Researcher: The target is a VOC domain-containing protein: MPATGAVRQVALSAGRDLDATLVFWRDVLGMSIHARYDPPGIAFIMAGNVRLLFTDGIPAGTLYLDMSGLEAFYAEAKAAGIPFTAPPALVHRDTEGQFGPAGESEWMAFIKDPAGNTIGLVERRPPQEQ

The starting nanobody, numbered sequentially rather than by an antibody scheme, is: EVQLQASGGGLVQAGGSLRLSCAASRSVDNLLTMGWYRQAPGKQRELVASILFSGSTKYPDSVKGRFAISRDNAENTVYLQMNSLKPEDTAVYYCNTITFDGREFWGQGTQVTVSS

The two are predicted to dock like this:
Amino acid sequence: MPATGAVRQVALSAGRDLDATLVFWRDVLGMSIHARYDPPGIAFIMAGNVRLLFTDGIPAGTLYLDMSGLEAFYAEAKAAGIPFTAPPALVHRDTEGQFGPAGESEWMAFIKDPAGNTIGLVERRPPQEQ
Amino acid sequence: EVQLQASGGGLVQAGGSLRLSCAASRSVDNLLTMGWYRQAPGKQRELVASILFSGSTKYPDSVKGRFAISRDNAENTVYLQMNSLKPEDTAVYYCNTITFDGREFWGQGTQVTVSS
């Protein structure tokens, strides 16, 4: 029986200003613009093997991205005046290894792009020795 | 691969109307955008109308209020209704599409000539 595979593409709102949205993803989140068609005002960014489509006419969405060095990123972005909706915080200690190596903790911060999309920035950290 | 067949061009007097059709070789529900562009001799190709999969439409100021783009999913066709035509609307009109994986395809042009 055939089954669904991995996520291939996610659509996100481009907002009213595609340039501003793409500048944010390129310059704040460090992503590369893979393709841009303007007009009519759409763009594609590759996040690993997942294609991100930015387009008009859909509501703002939420996406979670892995980030190494979350605290350093937060400090730099905050100093640059980029607003976070939530600072880095512990979300979950994965004691049993449900979603990765057992004992790792999951930390998240939240930021919004100019289109109103919410980006969760996720870092798993090793367990602390006691 | 998407094949597009544009039709409906012709000669019309100023103030008249024409309806262009663009038939697609696969369902228009599977296409991210459909659009109409035009090119007059010696000028750059310019967007005339676009429709996104969401139904959202865009028009430049030069045609806004006079042109309307629409989809007909049952016929796999996109239409451009052109009203209140002016001599400056004279051009070759091309339809295009962008697929959800970011590939762009163009149809053959259809000539629209607006006489004064």

Modeller: Every structure and outcome here is computed, not measured.

Researcher: The first round combines S54G, T99E and D101Y. The binder's Ser54 rests on the target's Gly57, while its Thr99 grazes Phe44 and its Asp101 grazes Gln9, Phe44 and Arg51. What happens?

Modeller: The set is predicted to diminish binding sharply. No reliable pose emerges, so I cannot trace the damage to any one mutation.

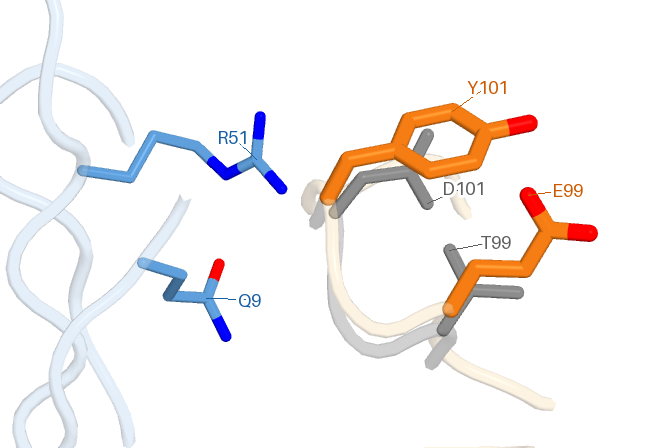
D101Y and T99E near the target's Gln9 and Arg51, with old side chains gray, new ones orange and target residues blue. Dashes in these pictures mark polar contacts in a single prediction; the description keeps to bonds found in a majority of the models.

Researcher: What about F53I, K58Y, I98L and E104T? The binder's Phe53 brushes the target's Ile58, and its Lys58 hydrogen-bonds to the Pro40 backbone and lies against Asp56. Its Ile98 and Glu104 both meet the target's Tyr37, with Ile98 also on Pro40.

Modeller: This design is far less likely to bind, by the model, and its placement is uncertain. Several contact residues change at once, so the cause stays open.

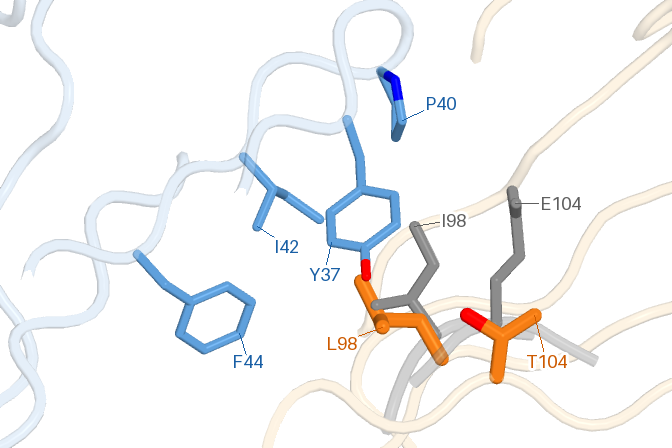
I98L and E104T with the target's Tyr37, Pro40, Ile42 and Phe44.

Researcher: Next come S50R, T99V and F100L. The binder's Ser50 and Thr99 lightly touch the target's Pro40 and Phe44 respectively, and its Phe100 backbone hydrogen-bonds to Gln9.

Modeller: The predicted effect is strongly negative, again without a trustworthy pose to explain it. The starting design remains the template.

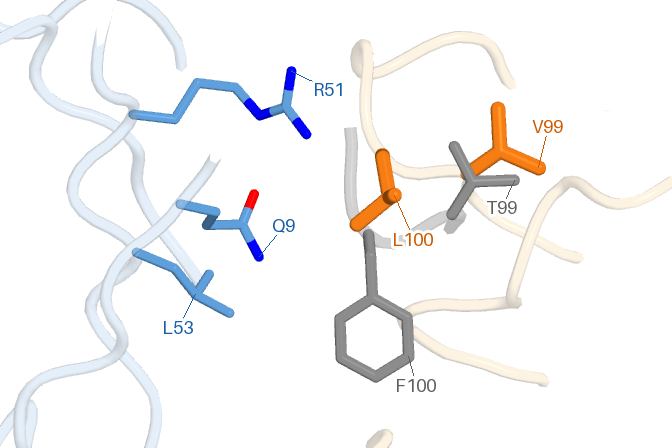
F100L and T99V beside the target's Gln9, Arg51 and Leu53.

Researcher: And L52F alone? Leu52, in the binder's CDR2, sits against the target's Asp56.

Modeller: That is predicted to boost binding greatly, and it becomes the template. Phe52 keeps the Asp56 contact and also reaches the target's Pro40 and Ile42, while the binder's Ser54 gains a hydrogen bond to the Asp56 backbone. The broad ring probably covers nonpolar surface that leucine leaves open.

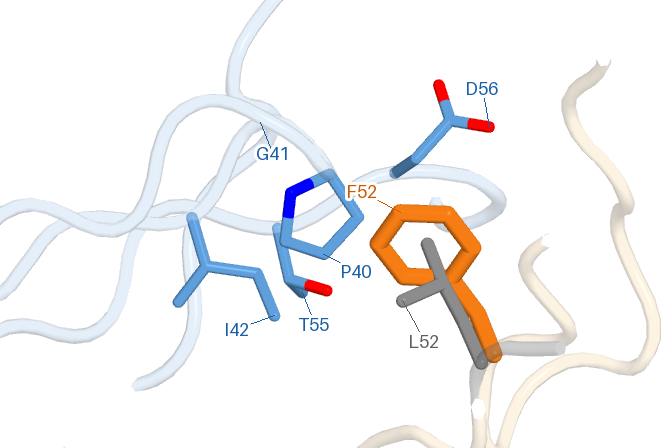
L52F among the target's Pro40, Gly41, Ile42, Thr55 and Asp56.

Researcher: How does I98W fare? Ile98, in the binder's CDR3, nestles against the target's Tyr37 and Pro40.

Modeller: It is expected to hurt badly. Trp98 keeps both contacts and adds the target's Ile42, but the binder's Gly102 loses its backbone hydrogen bond to the target's Tyr37, and Glu104 loses its packing there. The bulky indole may push the rest of CDR3 away from that tyrosine.

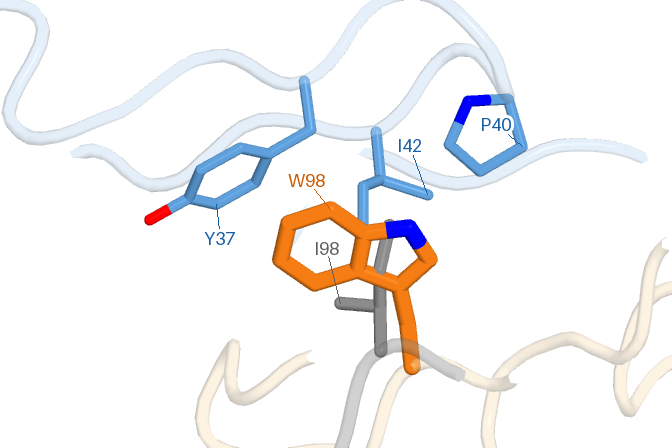
I98W with the target's Tyr37, Pro40 and Ile42.

Researcher: Take T33N, S50A and D101N. The binder's Thr33 contacts the target's Ile42, its Ser50 skims Pro40, and its Asp101 skims Phe44 and Arg51.

Modeller: Predicted binding hardly moves, so the template stays. Asn33 touches both Pro40 and Ile42, Ala50 and Asn101 remain marginal, and the binder's Ser54 loses its bond to the target's Asp56 backbone. Small gains and losses may cancel.

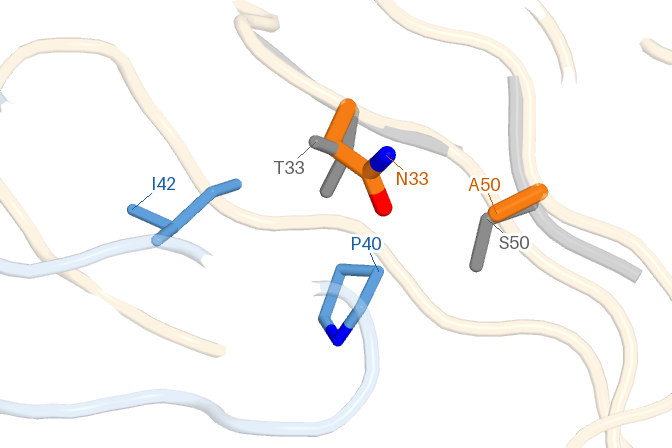
T33N and S50A near the target's Pro40 and Ile42.

Researcher: Now K58R, F100W, G102V and R103N. The binder's Lys58 meets the target's Pro40 and Asp56. The backbones of its Phe100 and Gly102 bond to the target's Gln9 and Tyr37 respectively, and its Arg103 grazes that tyrosine.

Modeller: Together they are predicted to destabilize the complex severely. Arg58 adds a salt bridge to Asp56, Trp100 reaches Leu53, and Val102 presses on the target's Tyr37, Phe44 and Arg51. Yet the backbone bond at 102 disappears, Asn103 has no lasting contact, and the binder's Ser54 and Ser56 lose their bonds to Asp56. The added packing may not repay those lost bonds.

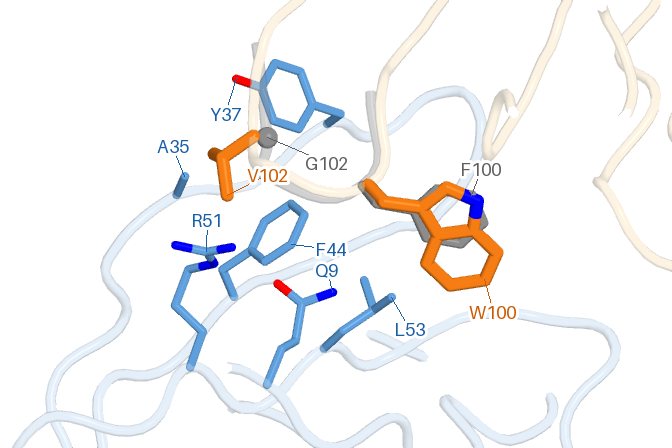
F100W and G102V with the target's Gln9, Ala35, Tyr37, Phe44, Arg51 and Leu53.

Researcher: What of F52I, S54R, S56I and F100Y? The binder's Phe52 spans the target's Pro40, Ile42 and Asp56. Both serines hydrogen-bond to Asp56, Ser54 also touches Gly57, and the Phe100 backbone bonds to Gln9.

Modeller: Binding is predicted to fall steeply. Ile52 holds only Pro40, Arg54 makes no stable contact, and Ile56 lies on the target's Gly57. Tyr100 keeps the Gln9 bond and the binder's Lys58 gains a salt bridge to Asp56. Losing the ring and both hydroxyls plausibly undermines CDR2, though their shares are unknown.

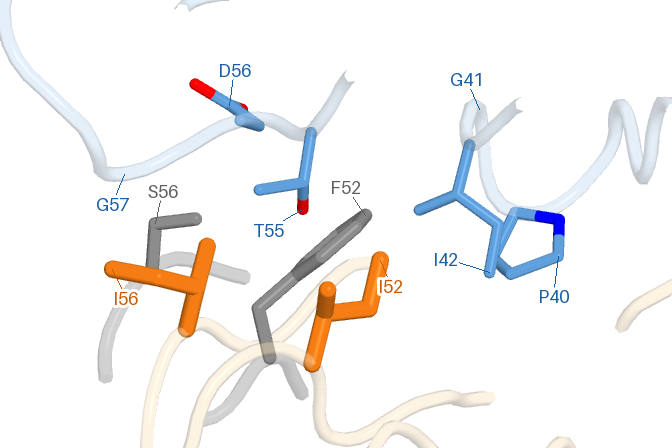
F52I and S56I beside the target's Pro40, Ile42, Asp56 and Gly57.

Researcher: And D101Y by itself, where the binder's aspartate only brushes the target's Phe44 and Arg51?

Modeller: The predicted effect is negative. Tyr101 touches the same pair just as faintly, and the binder's Phe100 gains contact with the target's Leu53. These contacts do not explain the decline.

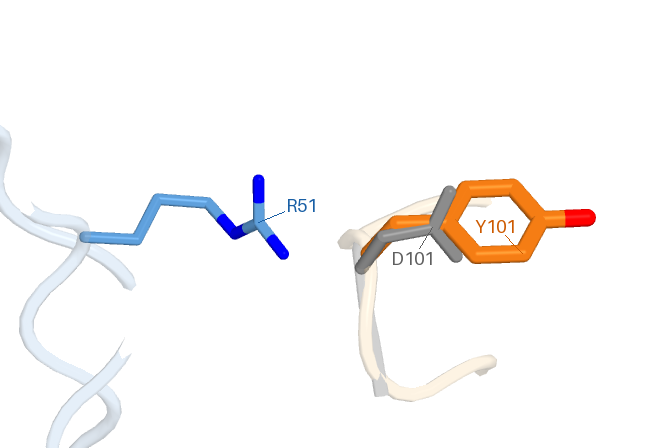
D101Y near the target's Arg51.

Researcher: Consider L32F, G102L and E104A. Leu32, in the binder's CDR1, leans on the target's Ile42 and Leu53, while its Gly102 backbone and Glu104 engage the target's Tyr37.

Modeller: By the model, this variant is much less likely to bind, and it has no dependable pose. Both designs that replace Gly102 fare poorly, hinting that the loop needs glycine's small size or flexibility, but each carries other mutations.

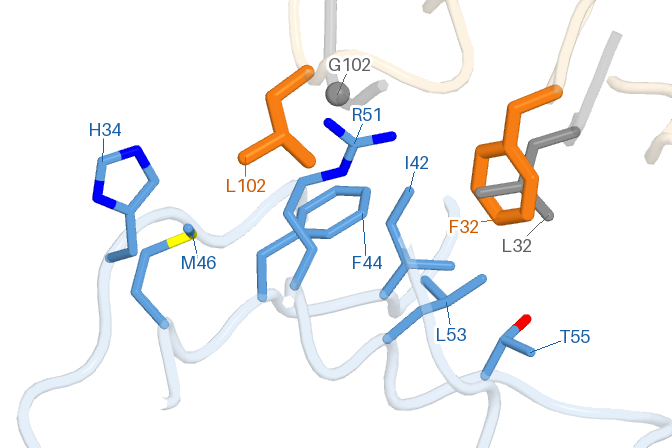
L32F and G102L with the target's Ile42, Phe44, Arg51, Leu53 and Thr55.

Researcher: What does S56K do? The binder's Ser56 hydrogen-bonds to the target's Asp56.

Modeller: It is expected neither to help nor to hurt, and is not kept. Lys56 lies along the target's Asp56 and Gly57, and both it and the binder's Lys58 form salt bridges to the aspartate. The binder's Ser54 loses its bond to that residue's backbone, so this looks like an even trade of polar contacts.

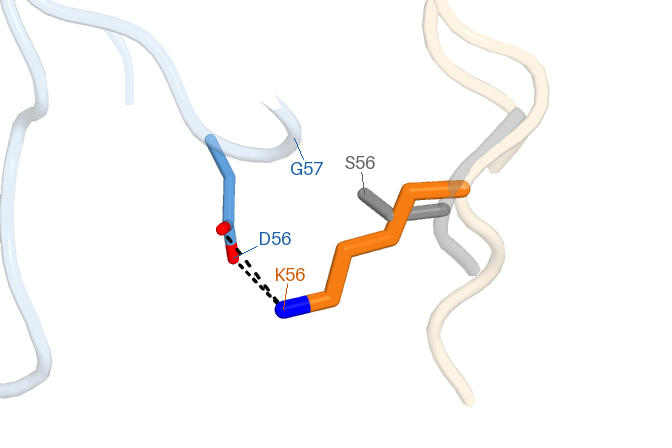
S56K beside the target's Asp56 and Gly57.

Researcher: Then V28I, M34V, F52L and K58N? The binder's Val28 and Met34 have no persistent target contact. Its Phe52 covers the target's Pro40, Ile42 and Asp56, and its Lys58 meets Pro40 and Asp56.

Modeller: These are predicted to diminish binding heavily. Ile28 and Val34 stay off the target, Leu52 merely grazes Thr55 and Asp56, and Asn58 grazes Pro40. The binder's Ser54 also loses its Asp56 bond. Undoing L52F probably accounts for part of the drop, given its effect alone.

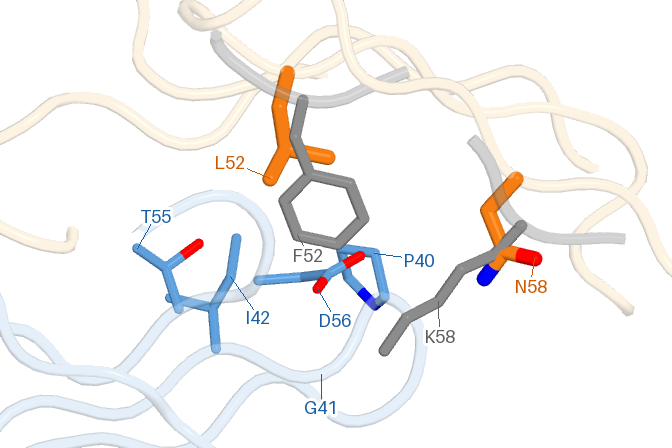
F52L and K58N with the target's Pro40, Ile42, Thr55 and Asp56.

Researcher: How about V28I, T33Y and S56K? The binder's Val28 is off the interface, its Thr33 touches the target's Ile42, and its Ser56 bonds to Asp56.

Modeller: The combination is predicted to stabilize the complex, and all three enter the template. Tyr33 covers Pro40 and Ile42, and the binder's Phe100 reaches Leu53. Lys56 and Lys58 form salt bridges to the target's Asp56, though Lys58 gives up its Pro40 bond and its packing on the aspartate. The binder's Ser54 shifts its bond to the target's Gly57 backbone. Since Ile28 makes no contact and S56K alone is neutral, the tyrosine is a plausible contributor, but this round does not isolate it.

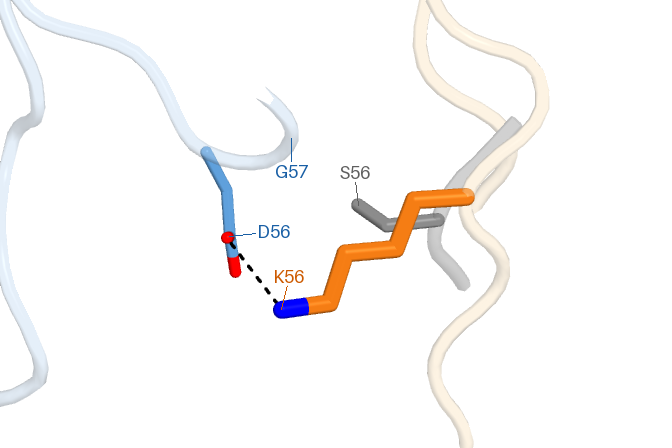
S56K with the target's Asp56 and Gly57.

Researcher: Next are D29A, K56S, T57I and F100Q. The binder's Asp29 and Thr57 make no steady contact. Its Lys56 pairs with the target's Asp56 and touches Gly57, while its Phe100 lies on Leu53 and bonds to Gln9 through the backbone.

Modeller: This set is expected to help, and becomes the template. The binder's Ser56 bonds to the target's Asp56 again, and Ser54 returns to that residue's backbone. Gln100 drops Leu53 but keeps the Gln9 bond, suggesting the ring is dispensable. Ala29 and Ile57 remain off the target, and the binder's Ile98 loses a contact with Ile42. The contacts do not show which mutation brings the gain.

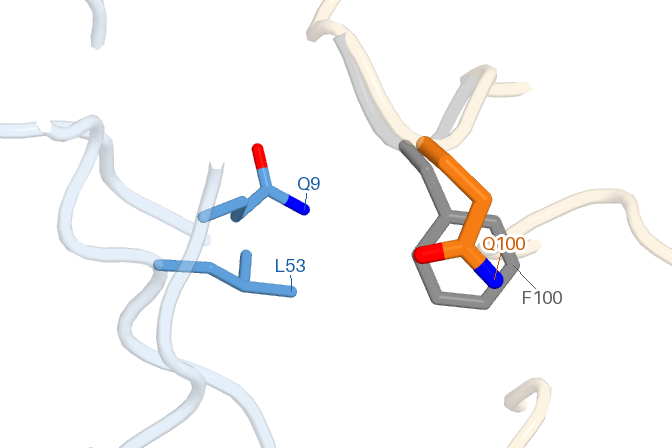
F100Q near the target's Gln9 and Leu53.

Researcher: What about Y33L, with the binder's Tyr33 lying over the target's Pro40 and Ile42?

Modeller: The design is less likely to bind, by the model. Leu33 touches both, but its neighbors rearrange: the binder's Leu32 loses Ile42, its Ile98 trades Pro40 for Ile42, and its Lys58 regains the Pro40 backbone bond. The tyrosine ring probably fits this patch better and supports the packing around it.

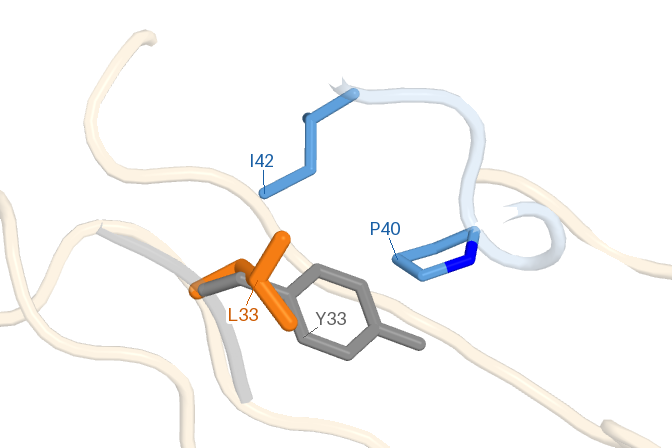
Y33L against the target's Pro40 and Ile42.

Researcher: And L32Y? The binder's Leu32 rests on the target's Ile42 and Leu53.

Modeller: It is predicted to destabilize the complex. Tyr32 keeps both contacts and adds packing and a hydrogen bond with the target's Thr55, so the contacts alone do not account for the loss. An aromatic ring may be too bulky here, which would also fit the earlier design containing L32F.

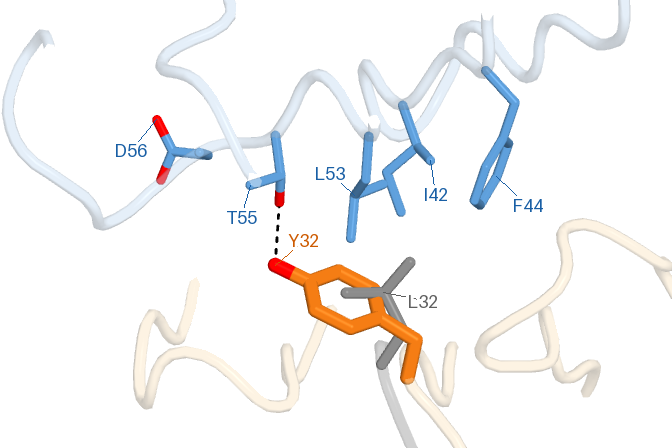
L32Y among the target's Ile42, Phe44, Leu53, Thr55 and Asp56.

Researcher: Take Y33T, F52L, K58Q and Q100F. The binder's Tyr33 and Phe52 share the target's Pro40 and Ile42, its Phe52 and Lys58 meet Asp56, and its Gln100 backbone bonds to Gln9.

Modeller: The predicted effect is large and negative. Thr33 and Leu52 keep Pro40 but lose Ile42, Gln58 swaps the Asp56 salt bridge for a Pro40 backbone bond, and Phe100 touches Leu53 without bonding to Gln9. The binder's Ile98 picks up Ile42, and its own framework Tyr37 bonds to the target's Pro39 backbone. Those gains apparently cannot offset the lost rings and polar contacts.

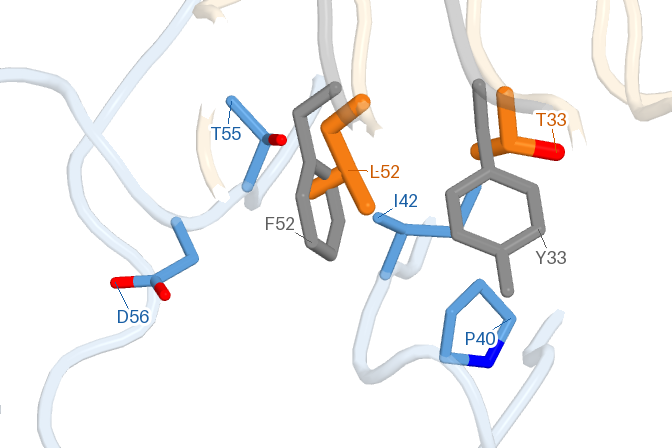
F52L and Y33T with the target's Pro40, Ile42, Thr55 and Asp56.

Researcher: Which design comes out best overall?

Modeller: The template carrying V28I, D29A, T33Y, L52F, T57I and F100Q. It has a confidently modelled interface and is predicted to bind far better than the start: EVQLQASGGGLVQAGGSLRLSCAASRSIANLLYMGWYRQAPGKQRELVASIFFSGSIKYPDSVKGRFAISRDNAENTVYLQMNSLKPEDTAVYYCNTITQDGREFWGQGTQVTVSS

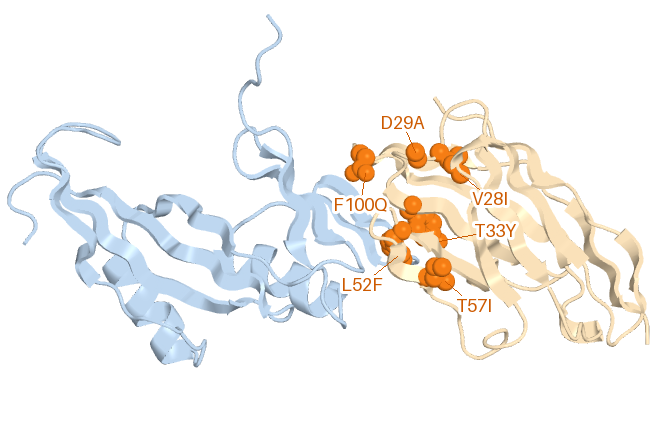
The whole final complex, with the target pale blue, the binder pale orange and side chains that differ from the start as orange spheres.

Researcher: So what does this target want from a binder?

Modeller: The predictions favor aromatic cover for the target's Pro40 and Ile42, above all from the binder's Phe52 and also from Tyr33. Around those rings they favor aliphatic side chains: Leu32 on the target's Ile42 and Leu53, and Ile98 on its Tyr37 and Pro40. The binder's framework Leu47 rests on Pro39, though it is never varied.

The target's Asp56 takes polar partners, namely the binder's Ser54, Ser56 and Lys58, with lysine also tolerated at 56. In CDR3, the favored designs keep backbone bonds from position 100 to the target's Gln9 and from Gly102 to its Tyr37, with Glu104 alongside.

The predictions argue against leucine at binder position 33, a smaller side chain at 52, tryptophan at 98 and tyrosine at 32 or 101. Extra contacts are no guarantee of better predicted binding, especially when they cost the hydrogen bonds already in place.